# Recognition of a hydrolase-like protein by a minibinder

An arginine projects from a helix of the target, a charged landmark beside a run of alanines, leucines and a methionine. The target is an L-2-amino-thiazoline-4-carboxylic acid hydrolase-like protein from Actinomycetes, and its partner is an 82-residue minibinder.

Target sequence: MDEPARHNVRMTLALLAAYQLLGSLDLVRAAFTEPLAEMVRDATTAMLDYAEDPYQAMVDLAKAREEHFFGAGFTFEHAVDDGTRFHQDVHRCLYHEVLAGNGSPELAPVMCAFDGNWIEAIDPDRHGFRFDRATTIGTGGPVCPFHFNRVTASATPAG

Starting binder sequence: VIIDLTEEEKDEIYNFFEFLIENMPEDEQEDAKELLEEGADDLFNNPDSYFTLNIDGETYEYRLSLSSGSSSSYSFDFDFFF

Here is the predicted structure of the unmutated complex.
């Protein structure tokens, strides 16, 4: 198991231990997600507002995190990467495997909800792209589809 | 494969617990501190405490019971979940 994976296992176990000891999913979710919400949203907004190409900035970040942050236990597929759409599908999630393997699959949606902090920073009108994630592995889906799509001024679906 | 936490790794978990406690409503912090700090001591000092993990068909067992070590600086990495 590589170093990123070891780190990610430890942090997931810390959340798991907190949940088991506190006995409250709502308390853990709030204490975990809310304190950093404004900071993460503001940092992401600043990055997107000052980028020459906010779509490309976000895609570059996603690729960098895939390469350097997630490590073993995550499986990625670039289903589309054509300059206007970037679809990064996650097929295996280390977080979910740790939580489900230790009897607490209900905690995985809490980790998925943490992404709301940066997702909410994306404003399609200001930044020219939108993000869609219809399912997650943590909420029972077969994949986590991290889909980034440019929105153009002429991009009205003609049918 | 058996994985034992180092003292530095235990310190990361305690620092995460402190982060959670500090960010709870004031009227909940005392009870949470008792549950998390005393519960963590029981986990780390109980030789029967395990968490299991299966990656790529291989099973790992994390033992939480380790002997003493140094308590170095904290640094919780807030961007590790996305």
């Amino acid at each position: 198991m590589d170093e990123p994976a070891r780190h990610n296992v430890r942090m997931t176990l810390a959340l798991l231990a907190a949940y088991q000891l506190l006995g409250s999913l709502d308390l853990v979710r709030a204490a975990f997600t809310e304190p950093l919400a404004e900071m993460v949203r503001d940092a992401t907004t600043a990055m997107l507002d000052y980028a020459e190409d906010p779509y490309q900035a976000m895609v570059d970040l996603a690729k960098a995190r895939e390469e350097h942050f997630f490590g073993a236990g995550f499986t990625f597929e670039h289903a589309v990467d054509d300059g206007t759409r970037f679809h990064q599908d996650v097929h295996r999630c280390l977080y979910h495997e740790v939580l489900a393997g230790n009897g607490s699959p209900e905690l995985a949606p809490v980790m998925c909800a943490f992404d709301g902090n940066w997702i909410e920073a994306i404003d399609p009108d200001r930044h020219g792209f939108r993000f869609d994630r219809a399912t997650t592995i943590g909420t029972g889906g077969p994949v986590c589809p991290f889909h980034f799509n440019r929105v153009t001024a002429s991009a009205t679906p003609a049918g | 494969v058996i994985i034992d936490l180092t003292e530095e790794e235990k310190d990361e978990i305690y620092n995460f617990f402190e982060f959670l406690i500090e960010n709870m409503p004031e009227d909940e912090q005392e009870d949470a501190k008792e549950l998390l700090e005393e519960g963590a001591d029981d986990l780390f000092n109980n030789p029967d405490s395990y968490f299991t993990l299966n990656i790529d068909g291989e099973t790992y067992e994390y033992r939480l019971s380790l002997s003493s070590g140094s308590s170095s600086s904290y640094s919780f990495d807030f961007d590790f979940f996305f």

The arginine, target R10, forms salt bridges with E9 and E12 of the binder's first helix. Binder F16, F17 and L20 cover the neighboring nonpolar surface, the binder's second strand runs past target V9, L13 and N102, and its phenylalanine-rich tail reaches target F114 and W118.

All structures and outcomes here are computed predictions, untested by experiment. Each candidate is made from the reference, the best design so far, and compared with it. Edits always name binder residues.

## The helix-connecting loop and the second strand

The first candidate combines M24V and F51Y. M24, in the loop between the binder's helices, touches target L27 and A31, while F51 on the second strand lies against target L13, L16 and N102. Predicted affinity rises, and both edits enter the reference.

V24 keeps the contact with target L27. Y51 retains the old ring's partners and adds a hydrogen bond to target Q20. A hydroxyl meeting an amide at the edge of a nonpolar patch is a plausible gain, although the two edits are not separated.

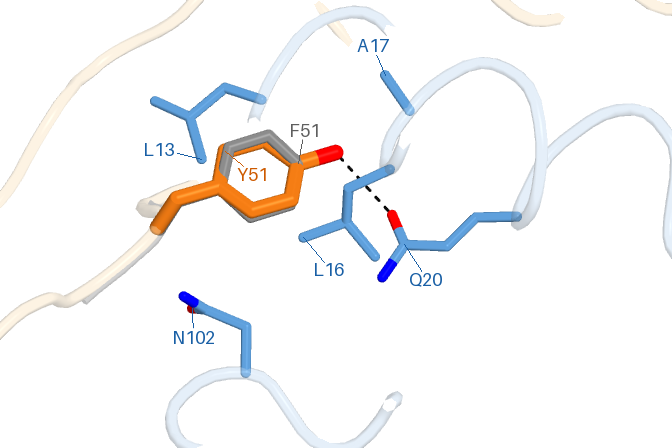
F51Y beside target L13, L16, Q20 and N102, with the old side chain gray, the new one orange and target residues blue. Only one of the repeated predictions is pictured each time, with dashes for its possible hydrogen bonds; only those that persist from model to model count as bonds in the text.

## The tail and the first helix

F80G removes a tail ring that only grazes target R65, F69 and Y95. Predicted affinity is essentially unchanged, and the reference stays. G80 brushes target F114, and binder F82 loses target F70. The ring at position 80 appears to contribute little.

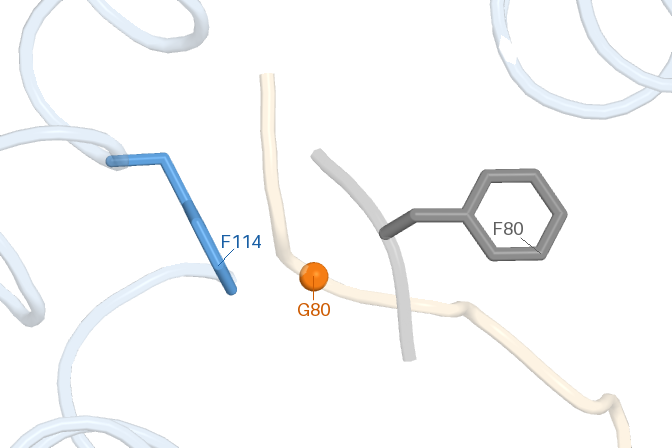
F80G near target F114, with the old binder laid onto the new pose.

E12N and F17M alter the first helix, where E12 pairs with target R10 and F17 covers target A17, A18 and L21. This candidate is predicted to bind far worse and is dropped.

N12 has no lasting partner, M17 misses target A18, and binder L20 loses target F32. A neutral amide cannot replace a salt bridge, and methionine probably covers the small alanines less well than a broad ring. Either loss could dominate.

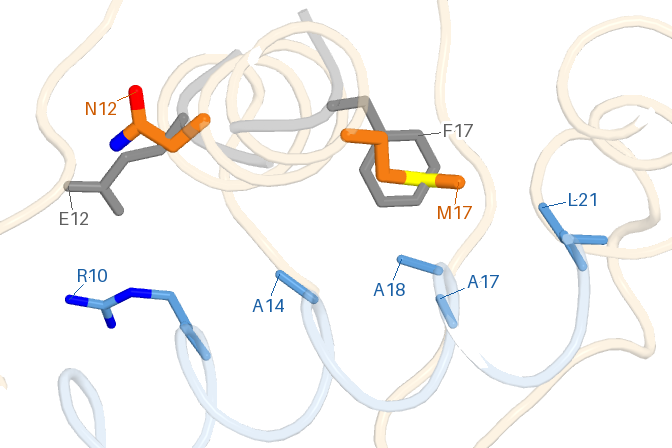
F17M and E12N against target R10, A14, A17, A18 and L21.

## The strands, the second helix and the end of the tail

T52V changes a residue whose backbone hydrogen-bonds to target N102, and the accompanying Y62F changes a third-strand ring resting on target M1, V9 and L13. By the model, binding is about as likely as before, so neither is kept. All these contacts survive, as is reasonable for a backbone bond and a ring that loses only its hydroxyl.

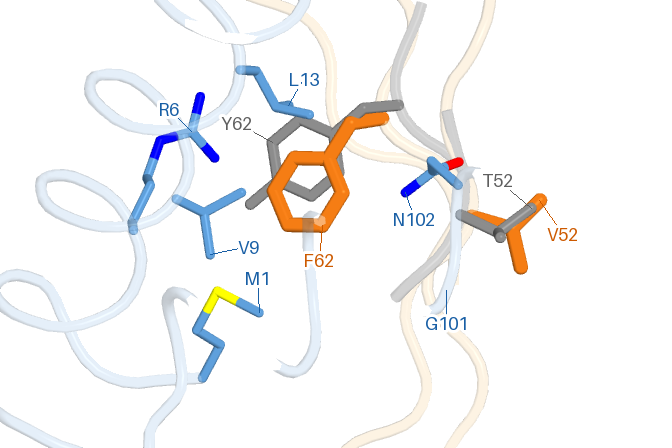
Y62F and T52V with target M1, V9, L13 and N102.

The next candidate carries E28W, L53F and F82M. E28 on the second helix touches target L27, and L53 on the second strand touches target V9 and V98. The terminal F82 sits among target F70, F74, V90, Y95, D115 and F146, with a backbone hydrogen bond to target W118. Predicted affinity holds level, and the reference stands.

W28 still meets target L27, and F53 adds target M1, but M82 only skims target R65 and W118. Either the terminal ring matters less than its contacts suggest, or the other edits offset its loss.

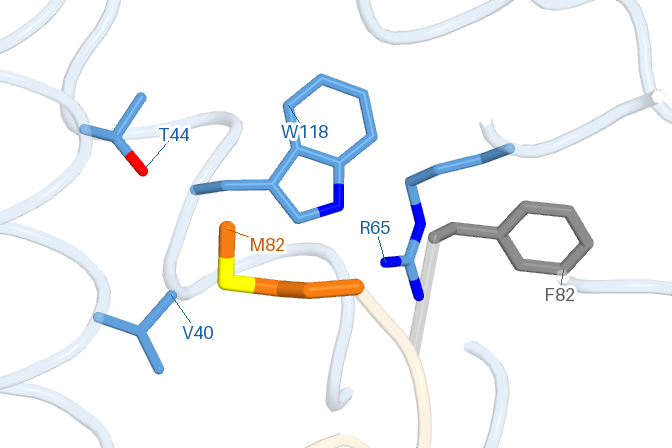
F82M near target V40, T44, R65 and W118, with the old binder superimposed on the new pose.

L35M, I55L and Y60K come together. L35 on the second helix touches target L22, while on the strands I55 touches target M1 and L94, and Y60 also meets that methionine. The candidate is predicted to bind about equally well and is not adopted.

M35 keeps its partner, L55 lightly brushes target G73, R92 and L94, and K60 makes no stable contact. New packing of binder F16 on target M11 and binder P25 on target L27 may compensate.

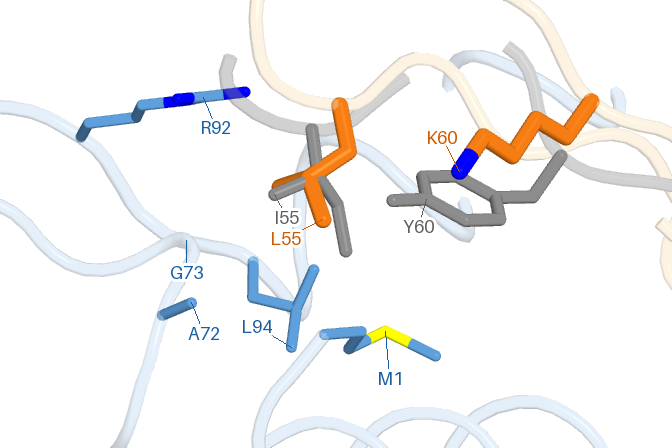
I55L and Y60K beside target M1, A72, G73, R92 and L94.

## The flanks of the helical face

F19V shortens a first-helix residue lying on target P35, and L43D puts a charge on the second helix where leucine grazes target A17. The pair is predicted to destabilize the complex and is discarded.

V19 still reaches target P35 and D43 just reaches target L21, but binder F17 loses target A17 and L21. A carboxylate is costly to place beside nonpolar surface and may disturb that packing, though the smaller side chain at position 19 could also contribute.

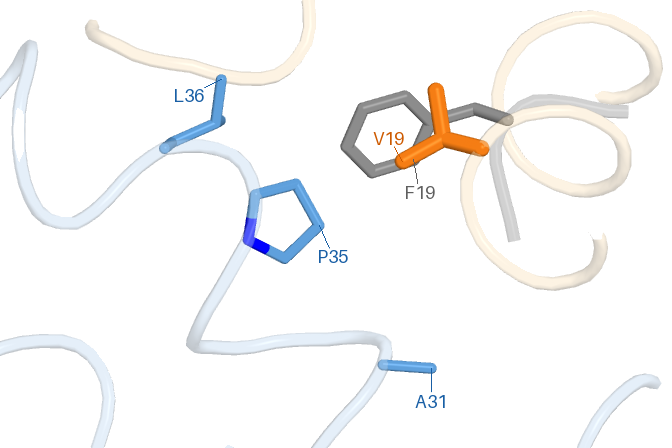
F19V beside target A31, P35 and L36.

## The strand face and the rim at target L27

Y62E replaces the ring on target M1, V9 and L13 with an acid. Predicted affinity scarcely moves, and the reference is retained. E62 keeps only target L13, while binder E9 loses a salt bridge to target R6 and binder F16 gains target M11. In this setting, a ring at position 62 seems dispensable.

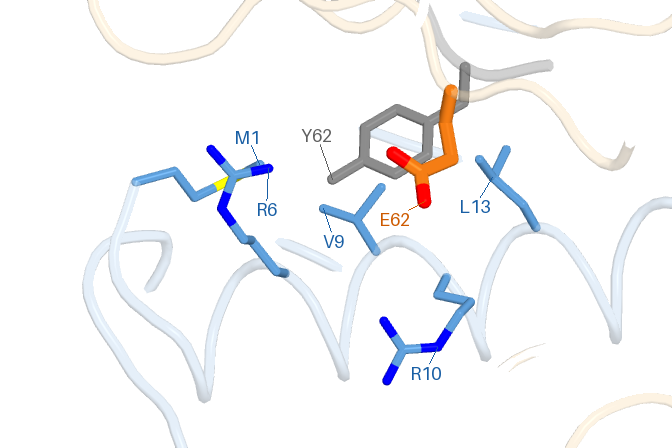
Y62E among target M1, R6, V9, R10 and L13.

V24I, Y51G and I55F form the next candidate. V24 touches target L27, Y51 engages target L13, L16, Q20 and N102, and I55 meets target M1 and L94. By the model this candidate is less likely to bind, and it is set aside.

I24 keeps its partner and F55 spreads over target M1, A72, G73 and R92, but G51 holds none of the tyrosine's contacts. Losing that ring and its hydrogen bond is a likely cost, especially as glycine tends to weaken strands. The other edits may share the responsibility.

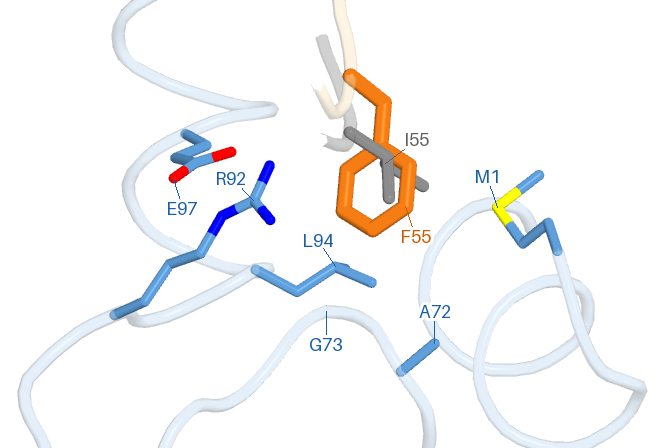
I55F with target M1, A72, G73, R92 and L94.

E28V places a nonpolar side chain where glutamate leans on target L27. The edit is predicted neither to stabilize nor to destabilize the complex, and it is left out. V28 makes only glancing contact with that leucine, and binder F76 gains target L36. This rim position appears to have little need for its charge.

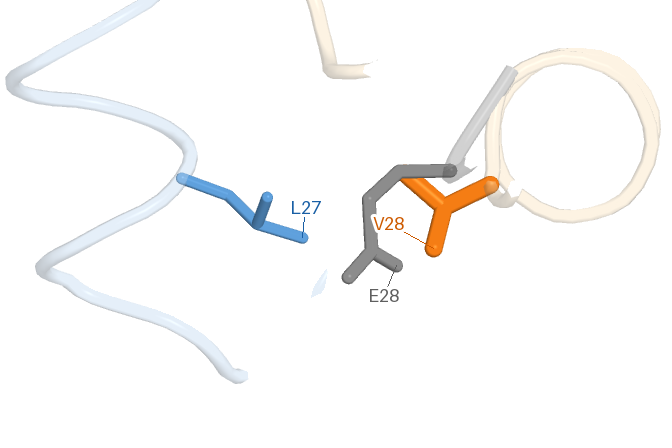
E28V next to target L27.

I55M exchanges the branched side chain on target M1 and L94 for an unbranched one. The candidate is predicted to bind better and becomes the reference.

M55 lies on target M1 and A72, and binder L53 shifts from target V9 to L94. The flexible chain may let the strand settle more comfortably. The gain belongs to this edit, but the contacts explain it only partly, since binder Y62 and F82 each lose some packing.

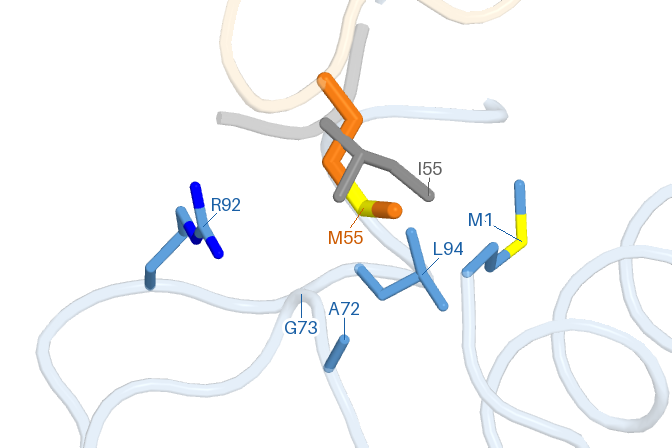
I55M beside target M1, A72, G73, R92 and L94.

L53V, M55L and S70G follow. In the reference, L53 touches target L94, M55 touches target M1 and A72, and the loop residue S70 has no regular partner. Predicted affinity rises, and all three edits are carried forward.

V53 meets target V9 and V98, L55 keeps the methionine's partners, and G70 stays free. Binder L64, F78 and D79 gain target L13, M11 and F69, respectively. Valine's preference for strands and glycine's freedom in the loop before the tail could both help. Leucine at position 55 was part of an earlier neutral candidate, so its value may depend on its neighbors.

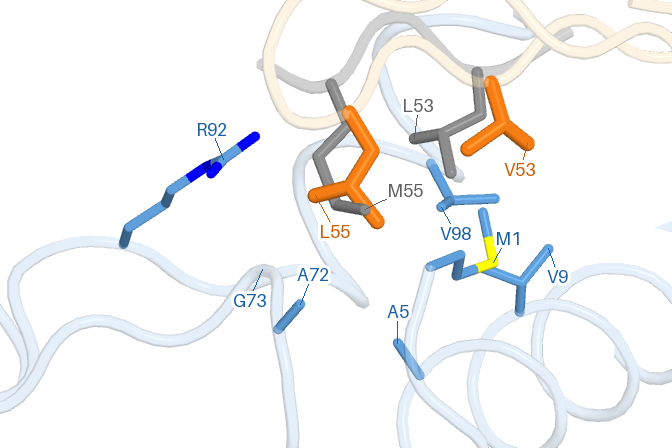
M55L and L53V against target M1, V9, A72 and V98.

## Positions outside the contact surface

N45S on the second helix and S72G in the loop before the tail change residues with no persistent target contact. Predicted affinity falls, and both are rejected. The new residues also lack partners, while binder L55 loses target A72 and binder F82 loses target F146. Direct contacts do not explain the result, which may reflect a change in the binder's own conformation.

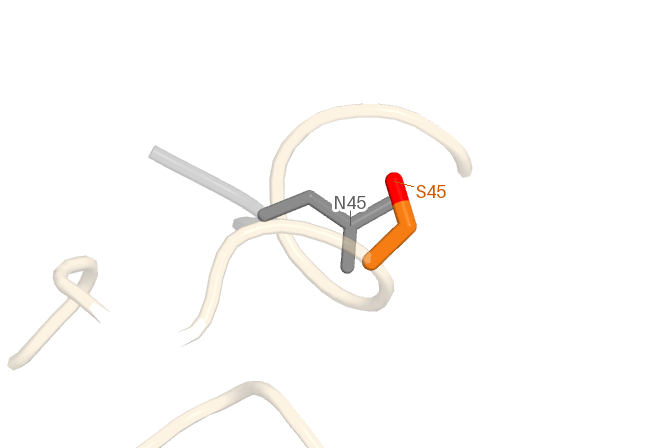
N45S, with no target residue close enough to be drawn.

## The strands and the loops

Y62F now appears alone, in a reference where Y62 rests on target V9 and L13. It is predicted to bind worse, so tyrosine stays.

F62 keeps both partners and adds target M1, but binder L43, F44 and L64 lose target L21, A17 and L13, respectively. The same edit was neutral alongside T52V in an earlier reference. Its cost therefore probably depends on the surrounding packing.

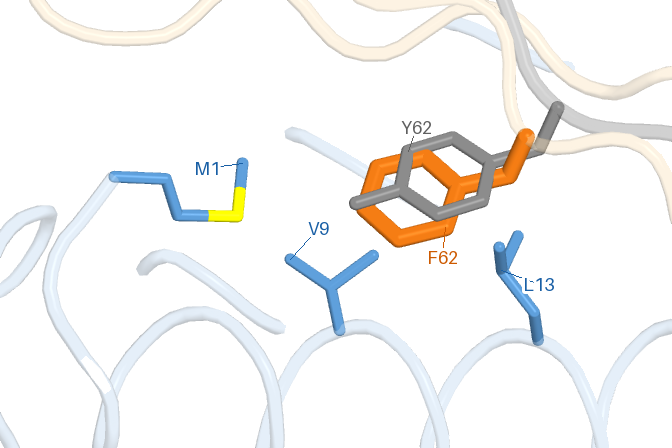
Y62F beside target M1, V9 and L13.

V24M, V53F and L55F enlarge three side chains. V24 touches target L27, V53 touches target V9 and V98, and L55 touches target M1 and A72. By the model, the candidate is far less likely to bind, and the reference is unchanged.

Each new residue reaches further: M24 adds target L22 and A31, F53 adds target M1, and F55 adds target G73, R92 and L94. Binder N23 and E28, however, lose target A31 and L27. Phenylalanine at position 53 was tolerated in another combination, so crowding by two nearby rings is a possible cause, though no edit is isolated.

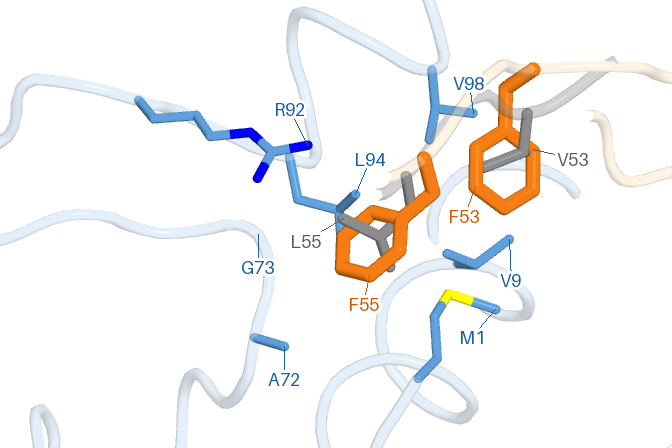
L55F and V53F among target M1, V9, A72, R92, L94 and V98.

V24W is paired with F82W. V24 sits on target L27, and F82 now nestles among target M58, A62, F70, W118, F146 and F148, with a backbone hydrogen bond to target R65. The edits are predicted to destabilize the complex and are not kept.

W24 adds target L22, V28 and A31, while binder F17 loses target A17 and L21. W82 merely grazes target R65. The indole may be too large for the terminal pocket, or bulk at position 24 may displace the helical face.

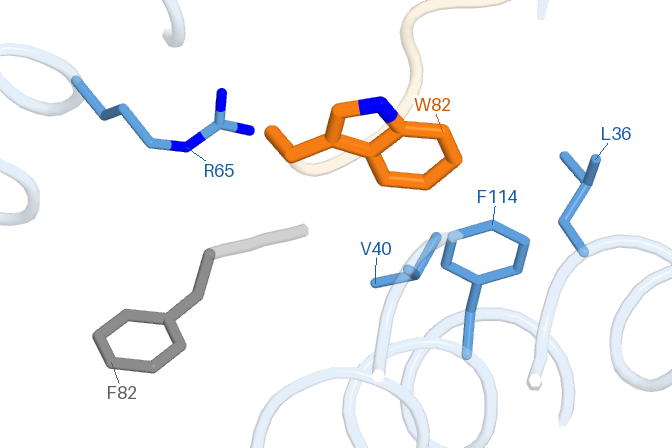
F82W near target L36, V40, R65 and F114, with the old binder overlaid on the new pose.

## The helix facing target R10

E12K, F17K and E28F replace the salt-bridge partner of target R10, the ring over target A17, A18 and L21, and the glutamate on target L27. Predicted affinity falls steeply, and the candidate is dropped.

The model finds no reliable arrangement for this complex, so new contacts cannot be assigned. K12 would be expected to repel the arginine, and K17 would bring charge onto a nonpolar patch. Position 28 has tolerated other edits, which makes the lysines the likelier cause.

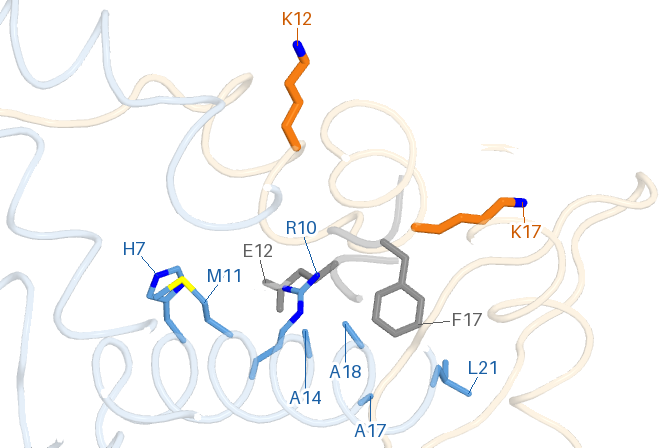
F17K and E12K with target R10, A14, A17, A18 and L21.

## The whole interface

The best design is the reference produced by L53V, M55L and S70G. It differs from the start by M24V, F51Y, L53V, I55L and S70G. It is predicted to bind far better than the start, and its interface is modelled with confidence.

Final binder sequence: VIIDLTEEEKDEIYNFFEFLIENVPEDEQEDAKELLEEGADDLFNNPDSYYTVNLDGETYEYRLSLSSGGSSSYSFDFDFFF

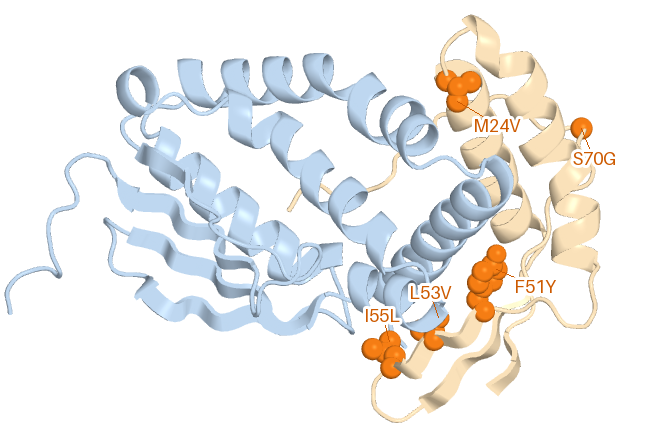
The final complex, with the target pale blue, the binder pale orange and side chains that differ from the start as orange spheres.

The predictions favor a binder helix that offers acids at positions 9 and 12 to target R10 and lays nonpolar side chains, including F16 and F17, over target A14, A17, A18 and L21. Both candidates that replace binder E12 and F17 are predicted to bind far worse, although the two positions are never tested apart.

Along the binder's second strand, the favored combination is tyrosine at 51, within reach of target Q20, a compact valine at 53, and leucine or methionine at 55 against target M1 and A72. Valine suits binder position 24, and tyrosine is preferred to phenylalanine at 62 in the final setting. Binder F82 fills a largely aromatic pocket, though the evidence that it is needed is mixed. Binder positions 28 and 80 appear tolerant.

The predictions argue against positive charge facing target R10, charged residues over the alanine and leucine patch, and stripping the side chain from binder position 51. They also disfavor combinations of bulkier residues at binder positions 24, 53, 55 and 82, even when some of those residues touch more of the target.